Interviewer: The target is the tyrosine specific protein phosphatases domain-containing protein from Catellatospora.

Target sequence: MPHSDPYVVHDTPGRVGMMPRPARDVTLAEDLHLLRSVHGVDVVVCALPDDELELLGLLGEADAVRRAGMRFEHFPVGDHDVPEFAPYQALTARLAAEVTAGAYVVAHCWAGIGRSGLIAGGVLIQLGLSARQAMDRLVERRGYPPETPSQCDMLVRLAETVASGR

Starting binder: MERERERDERNRRFLENRMRYYQGVIDYYERNRELVEEEFAKIYEARLGLSAEKVIRALLRAYREQIREVEELMRRLR

Predicted starting complex, target first:
């Protein structure tokens, strides 16, 4: 019966976490309060498109996150899909800068494996990990890599791009 | 009621489609294990240093967990 605690995949400086969607076992307000007050989350990144949010009763998530004192970032990605590369690169770079400044950023999707792993793994790469190191961290801490080879390809592409521009 | 019934039918159909997807992927991986291992090896082993076999086992475990969650959501749907 436990509600989800985020899976921490990076700490110091800041933190990066990943989790299943909120409000699985408790109300949305209660779950977000725990994220802020107990876990110290600063930013919630949601990868769910609007149709999944509607089904899950989460169309109000953005407002609820803000009421709990956190910033909400909506980056919708279809289930088992990948985003456009340029927006993905920009998102993960911005999140990594916040993490470097001490923020705790948590990414979620439906199950907290595929799409959230793509985002969290991308942040790890922007923080300096290789694609292999990021994948090892996701498997170690979440127990799974991103769900599809195309999602994993996206991480490799990001790592190659970051390495060439460093 | 009419809107509530329409919403419940849409949600039920979405959950049924999600269940069908996960079961289909599990069935495909189990029937075609060698082919899937070859495809997974192209990225996971060759570029990421992860065992394709271990990745497939982990993903199958995750998909089975997802099926159980979807079944629970369907039971709660009115």

Designer: Every structure and binding outcome here comes from computation, not experiment.

Interviewer: The first variant changes Y to H at position 22 and Y to K at 44 in the binder's first helix, and E to R at 69 in its second. The start has no reliable pose to give contacts. Is this affinity-enhancing, affinity-reducing or neutral?

Designer: Affinity-reducing, by prediction. The variant has no reliable pose either, so contacts cannot explain it. The start remains the parent, the design we build on.

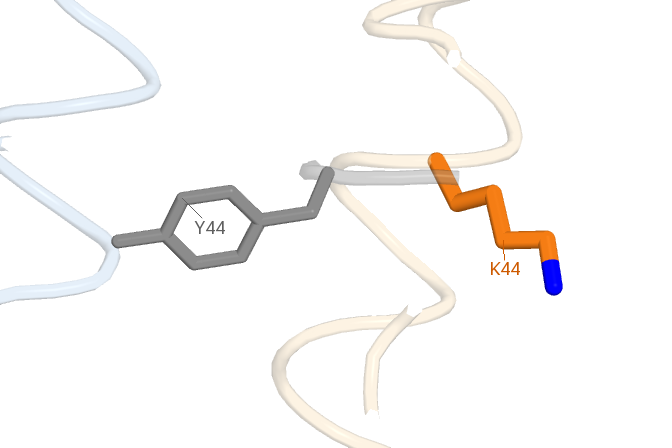
Y to K at position 44, with the old binder overlaid on the new pose, the old side chain gray, the new orange, and no target residue (blue elsewhere) near enough to draw. These views use one predicted model apiece and draw its polar contacts as dashes; the description keeps to bonds found in a majority of the models.

Interviewer: Does Q to M at position 66, in the second helix of that unplaced parent, strengthen its hold?

Designer: No, predicted binding stays roughly where it was. M66 rests against the target's A111, apparently to little benefit, so the parent stays.

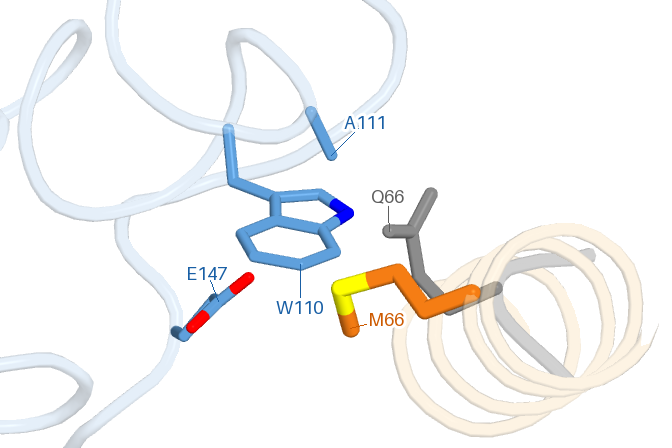
Q to M at position 66, with target W110, A111 and E147.

Interviewer: Still without parent contacts to go on, take E to G at position 45, R to M at 47 and Q to R at 66. Better or worse?

Designer: A better predicted binder, and the new parent. M47 lies against target M135 and V156, and its backbone hydrogen-bonds to target R132. R66 touches target A111 and forms a salt bridge with E147, while G45 has no lasting contact. A greasy side chain among greasy neighbours and a matched charge pair could both help, but neither is isolated.

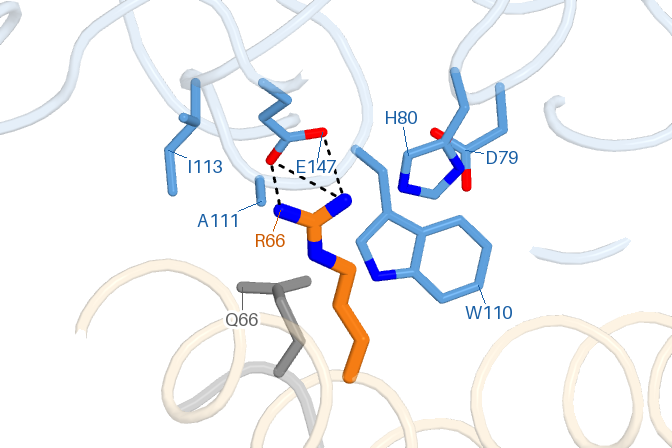
Q to R at position 66, with target H80, W110, A111 and E147.

Interviewer: Binder A62, in the second helix, sits against target Y144. What does A to H at position 62 do?

Designer: It greatly impairs predicted binding, and no dependable pose remains. Histidine may be too bulky for a spot where a methyl group fits, so alanine stays.

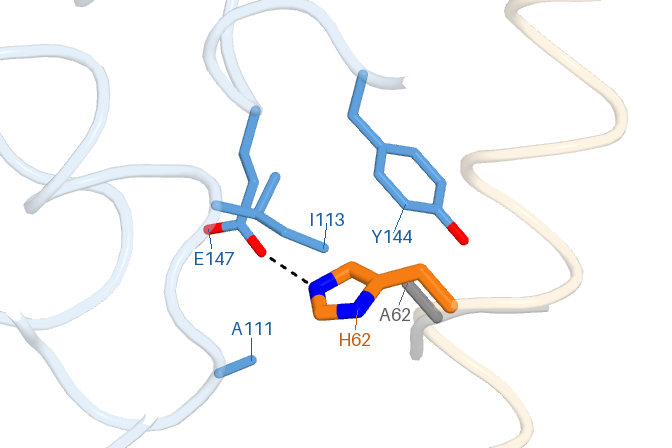
A to H at position 62, with target I113, Y144 and E147.

Interviewer: Binder L48, at the end of the first helix, touches target R132 and M135. Does L to P at position 48 reduce binding?

Designer: Yes, predicted binding falls and the pose becomes uncertain. Proline lacks the backbone hydrogen that a helix uses, so it probably distorts this turn. We keep leucine.

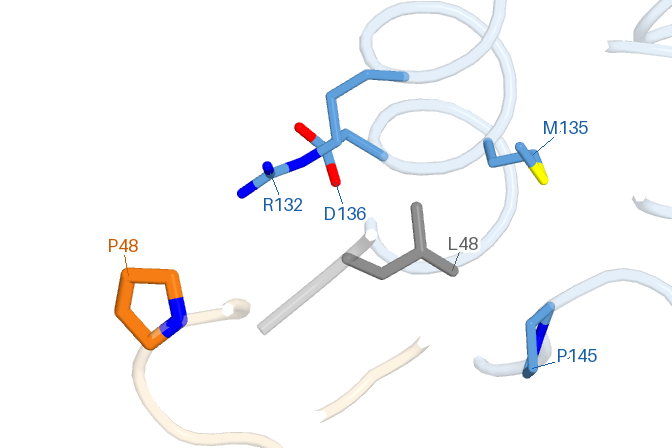
L to P at position 48, overlaid on the parent's pose, with target R132, M135 and D136.

Interviewer: Binder L59, in the second helix, contacts target E147. How would you classify L to F at position 59?

Designer: Affinity-enhancing in the model, and carried forward. F59 keeps that contact and adds target Y144 and P145. Its broad aromatic face probably suits those tyrosine and proline rings.

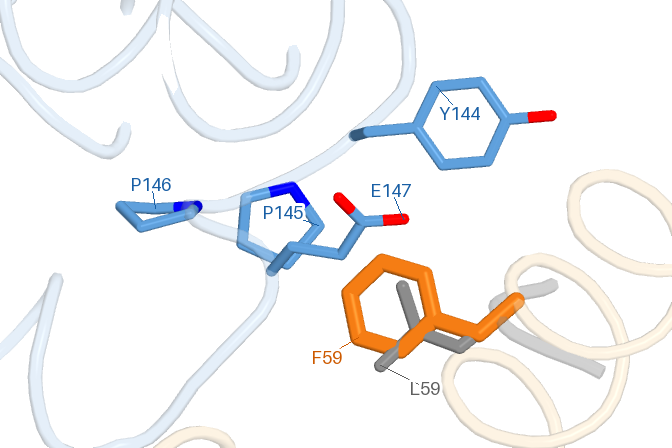
L to F at position 59, with target Y144, P145 and E147.

Interviewer: Besides that ring, binder Y21 touches and hydrogen-bonds to target H80, and binder L48 meets target M135. Do Y to N at position 21, L to I at 48 and F to E at 59 strengthen the hold?

Designer: No, predicted binding gets far weaker, with no trustworthy pose, so the parent stands. Two aromatic rings vanish, and glutamate might repel target E147, but the blame cannot be divided.

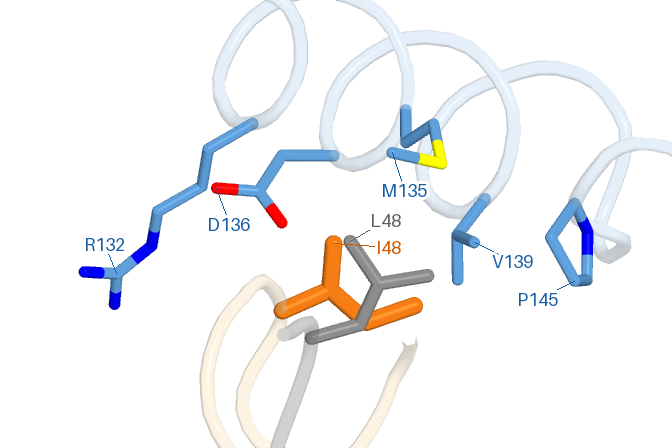
L to I at position 48, with target R132, M135 and V139.

Interviewer: Binder L15, in the first helix, leans on target L55. Does L to A at position 15 make a better or worse binder?

Designer: A better one, as computed, and it becomes the parent. A15 still touches target L55. Binder L73 now reaches that leucine while F14 leaves it, and binder N11 meets target E54. The smaller side chain may let its neighbours settle differently.

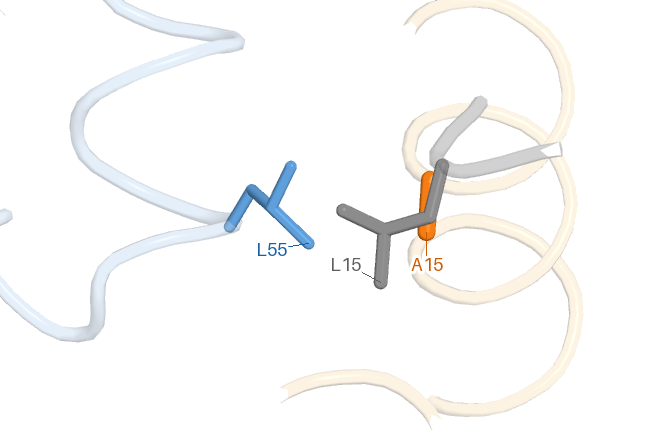
L to A at position 15, with target L55.

Interviewer: Binder Y44 nestles against target P145 and C152 and hydrogen-bonds to the backbone of P146. Explain what Y to M at position 44 does.

Designer: It severely impairs modelled binding, so tyrosine stays. Of those partners, M44 keeps only P145, and binder L50 and A62 also lose contacts. Methionine has neither ring nor hydroxyl, suggesting that greasiness alone is insufficient here.

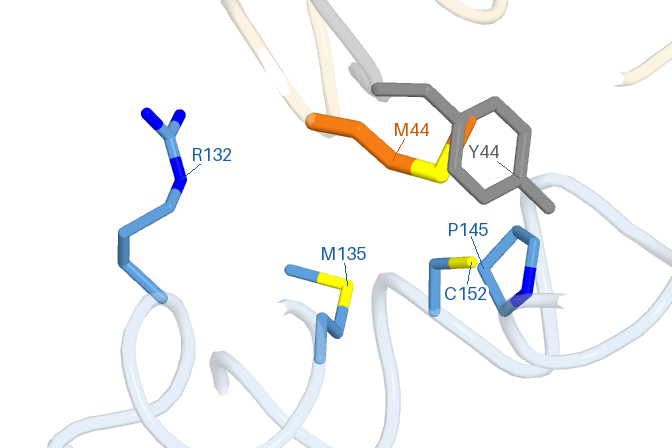
Y to M at position 44, with the old binder overlaid on the new pose, beside target M135, P145 and C152.

Interviewer: Binder M47 holds target R132, M135 and V156, while binder R66 touches target W110 and A111 and pairs with E147. Do M to S at position 47 and R to Q at 66 reduce binding?

Designer: Yes, sharply in the prediction, and neither is kept. S47 only grazes target R132, and Q66 retains just target W110. Serine seems too small for the hydrophobic patch, and neutral glutamine cannot form the salt bridge. Either loss could dominate.

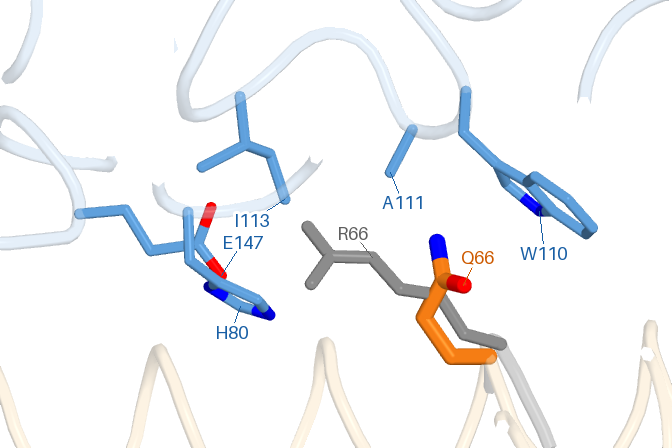
R to Q at position 66, with target W110, A111 and E147.

Interviewer: In the current parent, L48 rests on target M135. How does L to P at position 48 classify in this background?

Designer: Strongly affinity-reducing, by prediction, and again discarded. P48 merely brushes target D136, and binder M47 loses its backbone hydrogen bond to target R132. That fits the idea that proline disturbs the helix end, affecting its neighbour too.

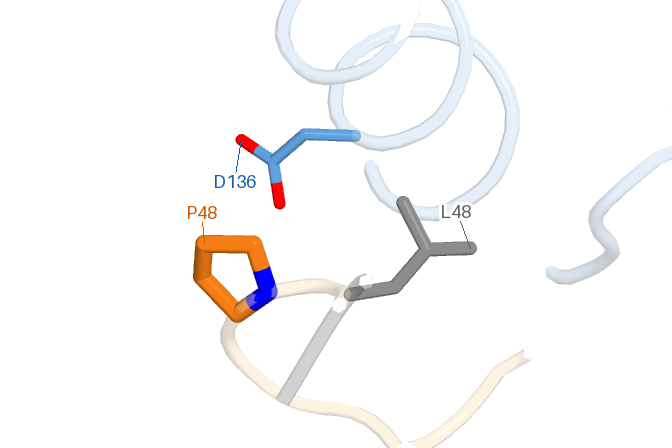
L to P at position 48, with the old binder overlaid on the new pose, beside target D136.

Interviewer: Binder L50, in the loop between the helices, touches target V139 and P145. Binder F59 covers target Y144, P145 and E147. Do L to A at position 50 and F to I at 59 tighten the grip?

Designer: No, expected binding is much weaker, so the parent is unchanged. A50 makes no stable contact, and I59 only skims target Y144 and E147. Binder M47 and L48 lose contacts too. Together, the smaller side chains probably leave the area around target P145 underfilled.

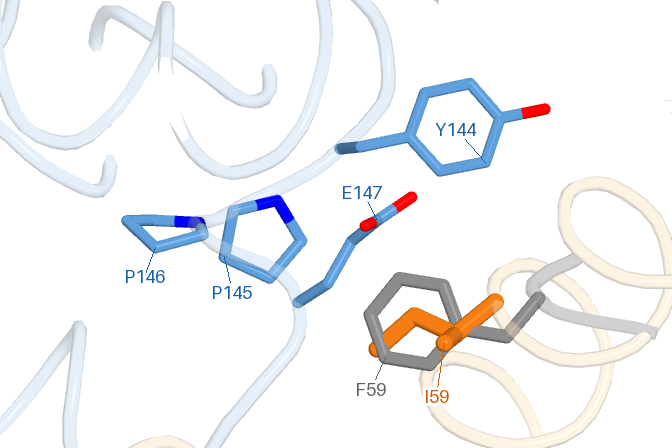
F to I at position 59, with target Y144, P145 and E147.

Interviewer: Binder A62 still lies against target Y144. With F59 and A15 now in the parent, is A to H at position 62 better or worse?

Designer: Worse in the model, so alanine remains. H62 touches target I113 instead, and binder A58 loses target Y144, although binder Y63 gains a hydrogen bond to target E147. The added bulk may push this helix away from Y144.

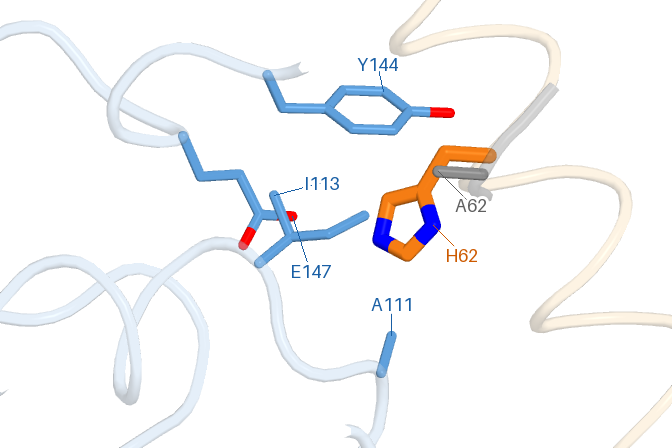
A to H at position 62, with target A111, I113 and Y144.

Interviewer: Binder N11, in the first helix, touches target E54, and G49 in the binder's loop has no consistent partner. What do N to R at position 11 and G to D at 49 do?

Designer: They enhance predicted binding, and both enter the parent. R11 lies along target E54 and L55 and hydrogen-bonds to their backbones, while D49 forms a salt bridge with target R132. Arginine's reach and aspartate's complementary charge are both plausible contributors, though their effects cannot be separated.

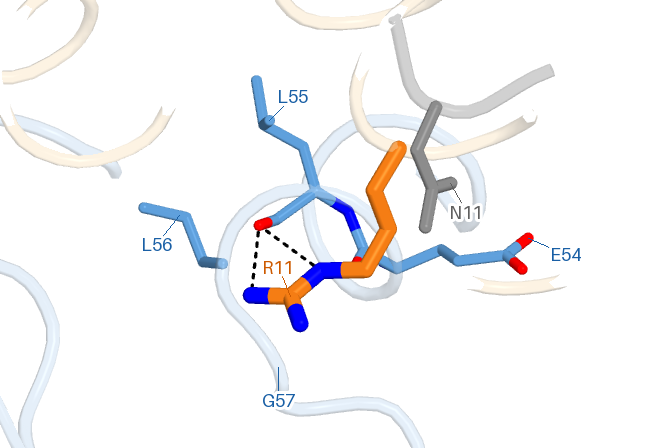
N to R at position 11, with target E54, L55, L56 and G57.

Interviewer: Binder F14 touches target D51 and E54, and binder V55 grazes target P145. Binder Y44 contacts target P145 and C152 and now bonds to the backbone of P146, E147 and T148. Do F to K at position 14, Y to M at 44 and V to I at 55 reduce binding?

Designer: Yes, computed binding drops, and the parent stays. K14 forms a salt bridge with target E54, and I55 settles against target P145. But M44 keeps only P145, and binder M47 and L48 lose contacts. Losing tyrosine is the likeliest cause, since that mutation hurts on its own.

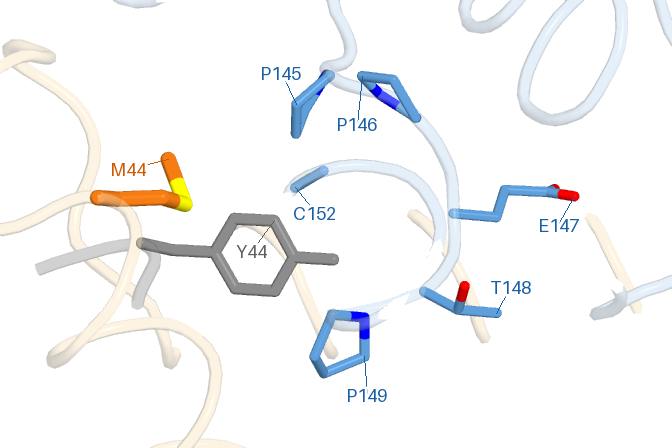
Y to M at position 44, with target P145, P146, E147, T148 and C152.

Interviewer: So binder F14 remains against target D51 and E54, while K42, also in the binder's first helix, has no firm contact. Classify F to K at position 14 with K to R at 42.

Designer: Affinity-enhancing, as predicted, and both are kept. K14 lies against target E54 and L55, while R42 just brushes target P149 and D153. Binder Y21 and Y63 gain hydrogen bonds to target D79. Lysine plausibly suits its acidic surroundings, but it makes no salt bridge here, and neither mutation can take sole credit.

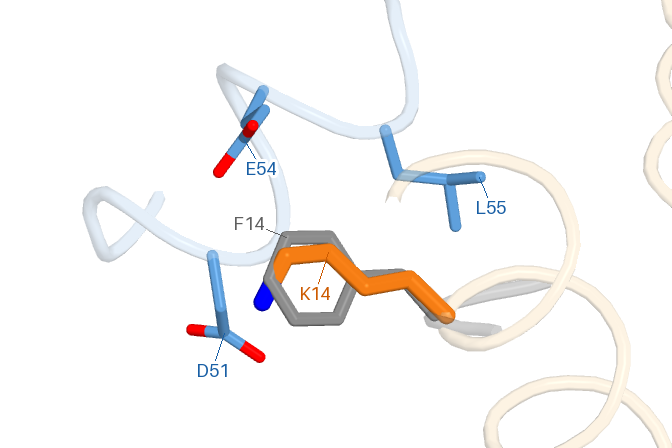
F to K at position 14, with target D51, E54 and L55.

Interviewer: Which design comes out best overall?

Designer: That variant, predicted to bind far better than the start and with a well-defined pose. It carries R11, K14, A15, R42, G45, M47, D49, F59 and R66.

Final binder: MERERERDERRRRKAENRMRYYQGVIDYYERNRELVEEEFARIYGAMLDLSAEKVIRAFLRAYRERIREVEELMRRLR

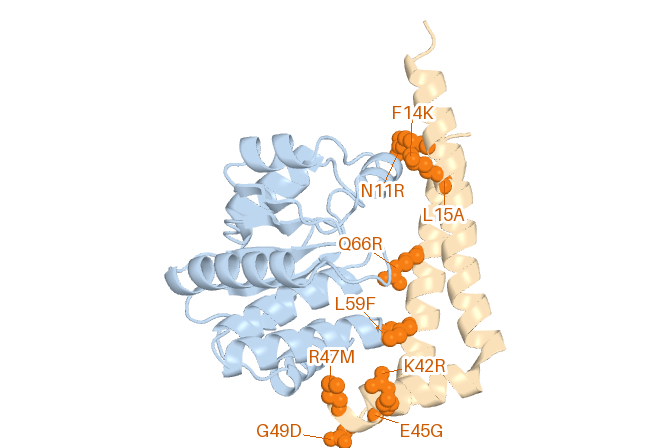
The whole final complex, with the target pale blue, the binder pale orange and side chains that differ from the start as orange spheres.

Interviewer: What does this target want from a binder?

Designer: The predictions favor aromatic side chains against the target loop from Y144 to P149: phenylalanine at binder position 59, and tyrosine at 44, which also hydrogen-bonds to that loop's backbone. Small alanine suits binder position 62. Hydrophobic binder residues M47, L48 and L50 cover target M135, V156 and P145.

Around that core, they favor complementary charges. Binder R66 pairs with target E147, and binder D49 with target R132. Binder R10, R11, K14 and R18 face the acidic target helix around E54, with alanine preferred to leucine at binder position 15. Binder Y21 and Y63 supply hydrogen bonds around target D79 and H80. Many of these roles rest on modelled contacts or grouped mutations, so they are less certain than the single changes.

The predictions argue against proline at binder position 48, histidine at 62 and methionine at 44, and against combinations that shrink the hydrophobic side chains at 47, 50 and 59 or remove the charge at 66.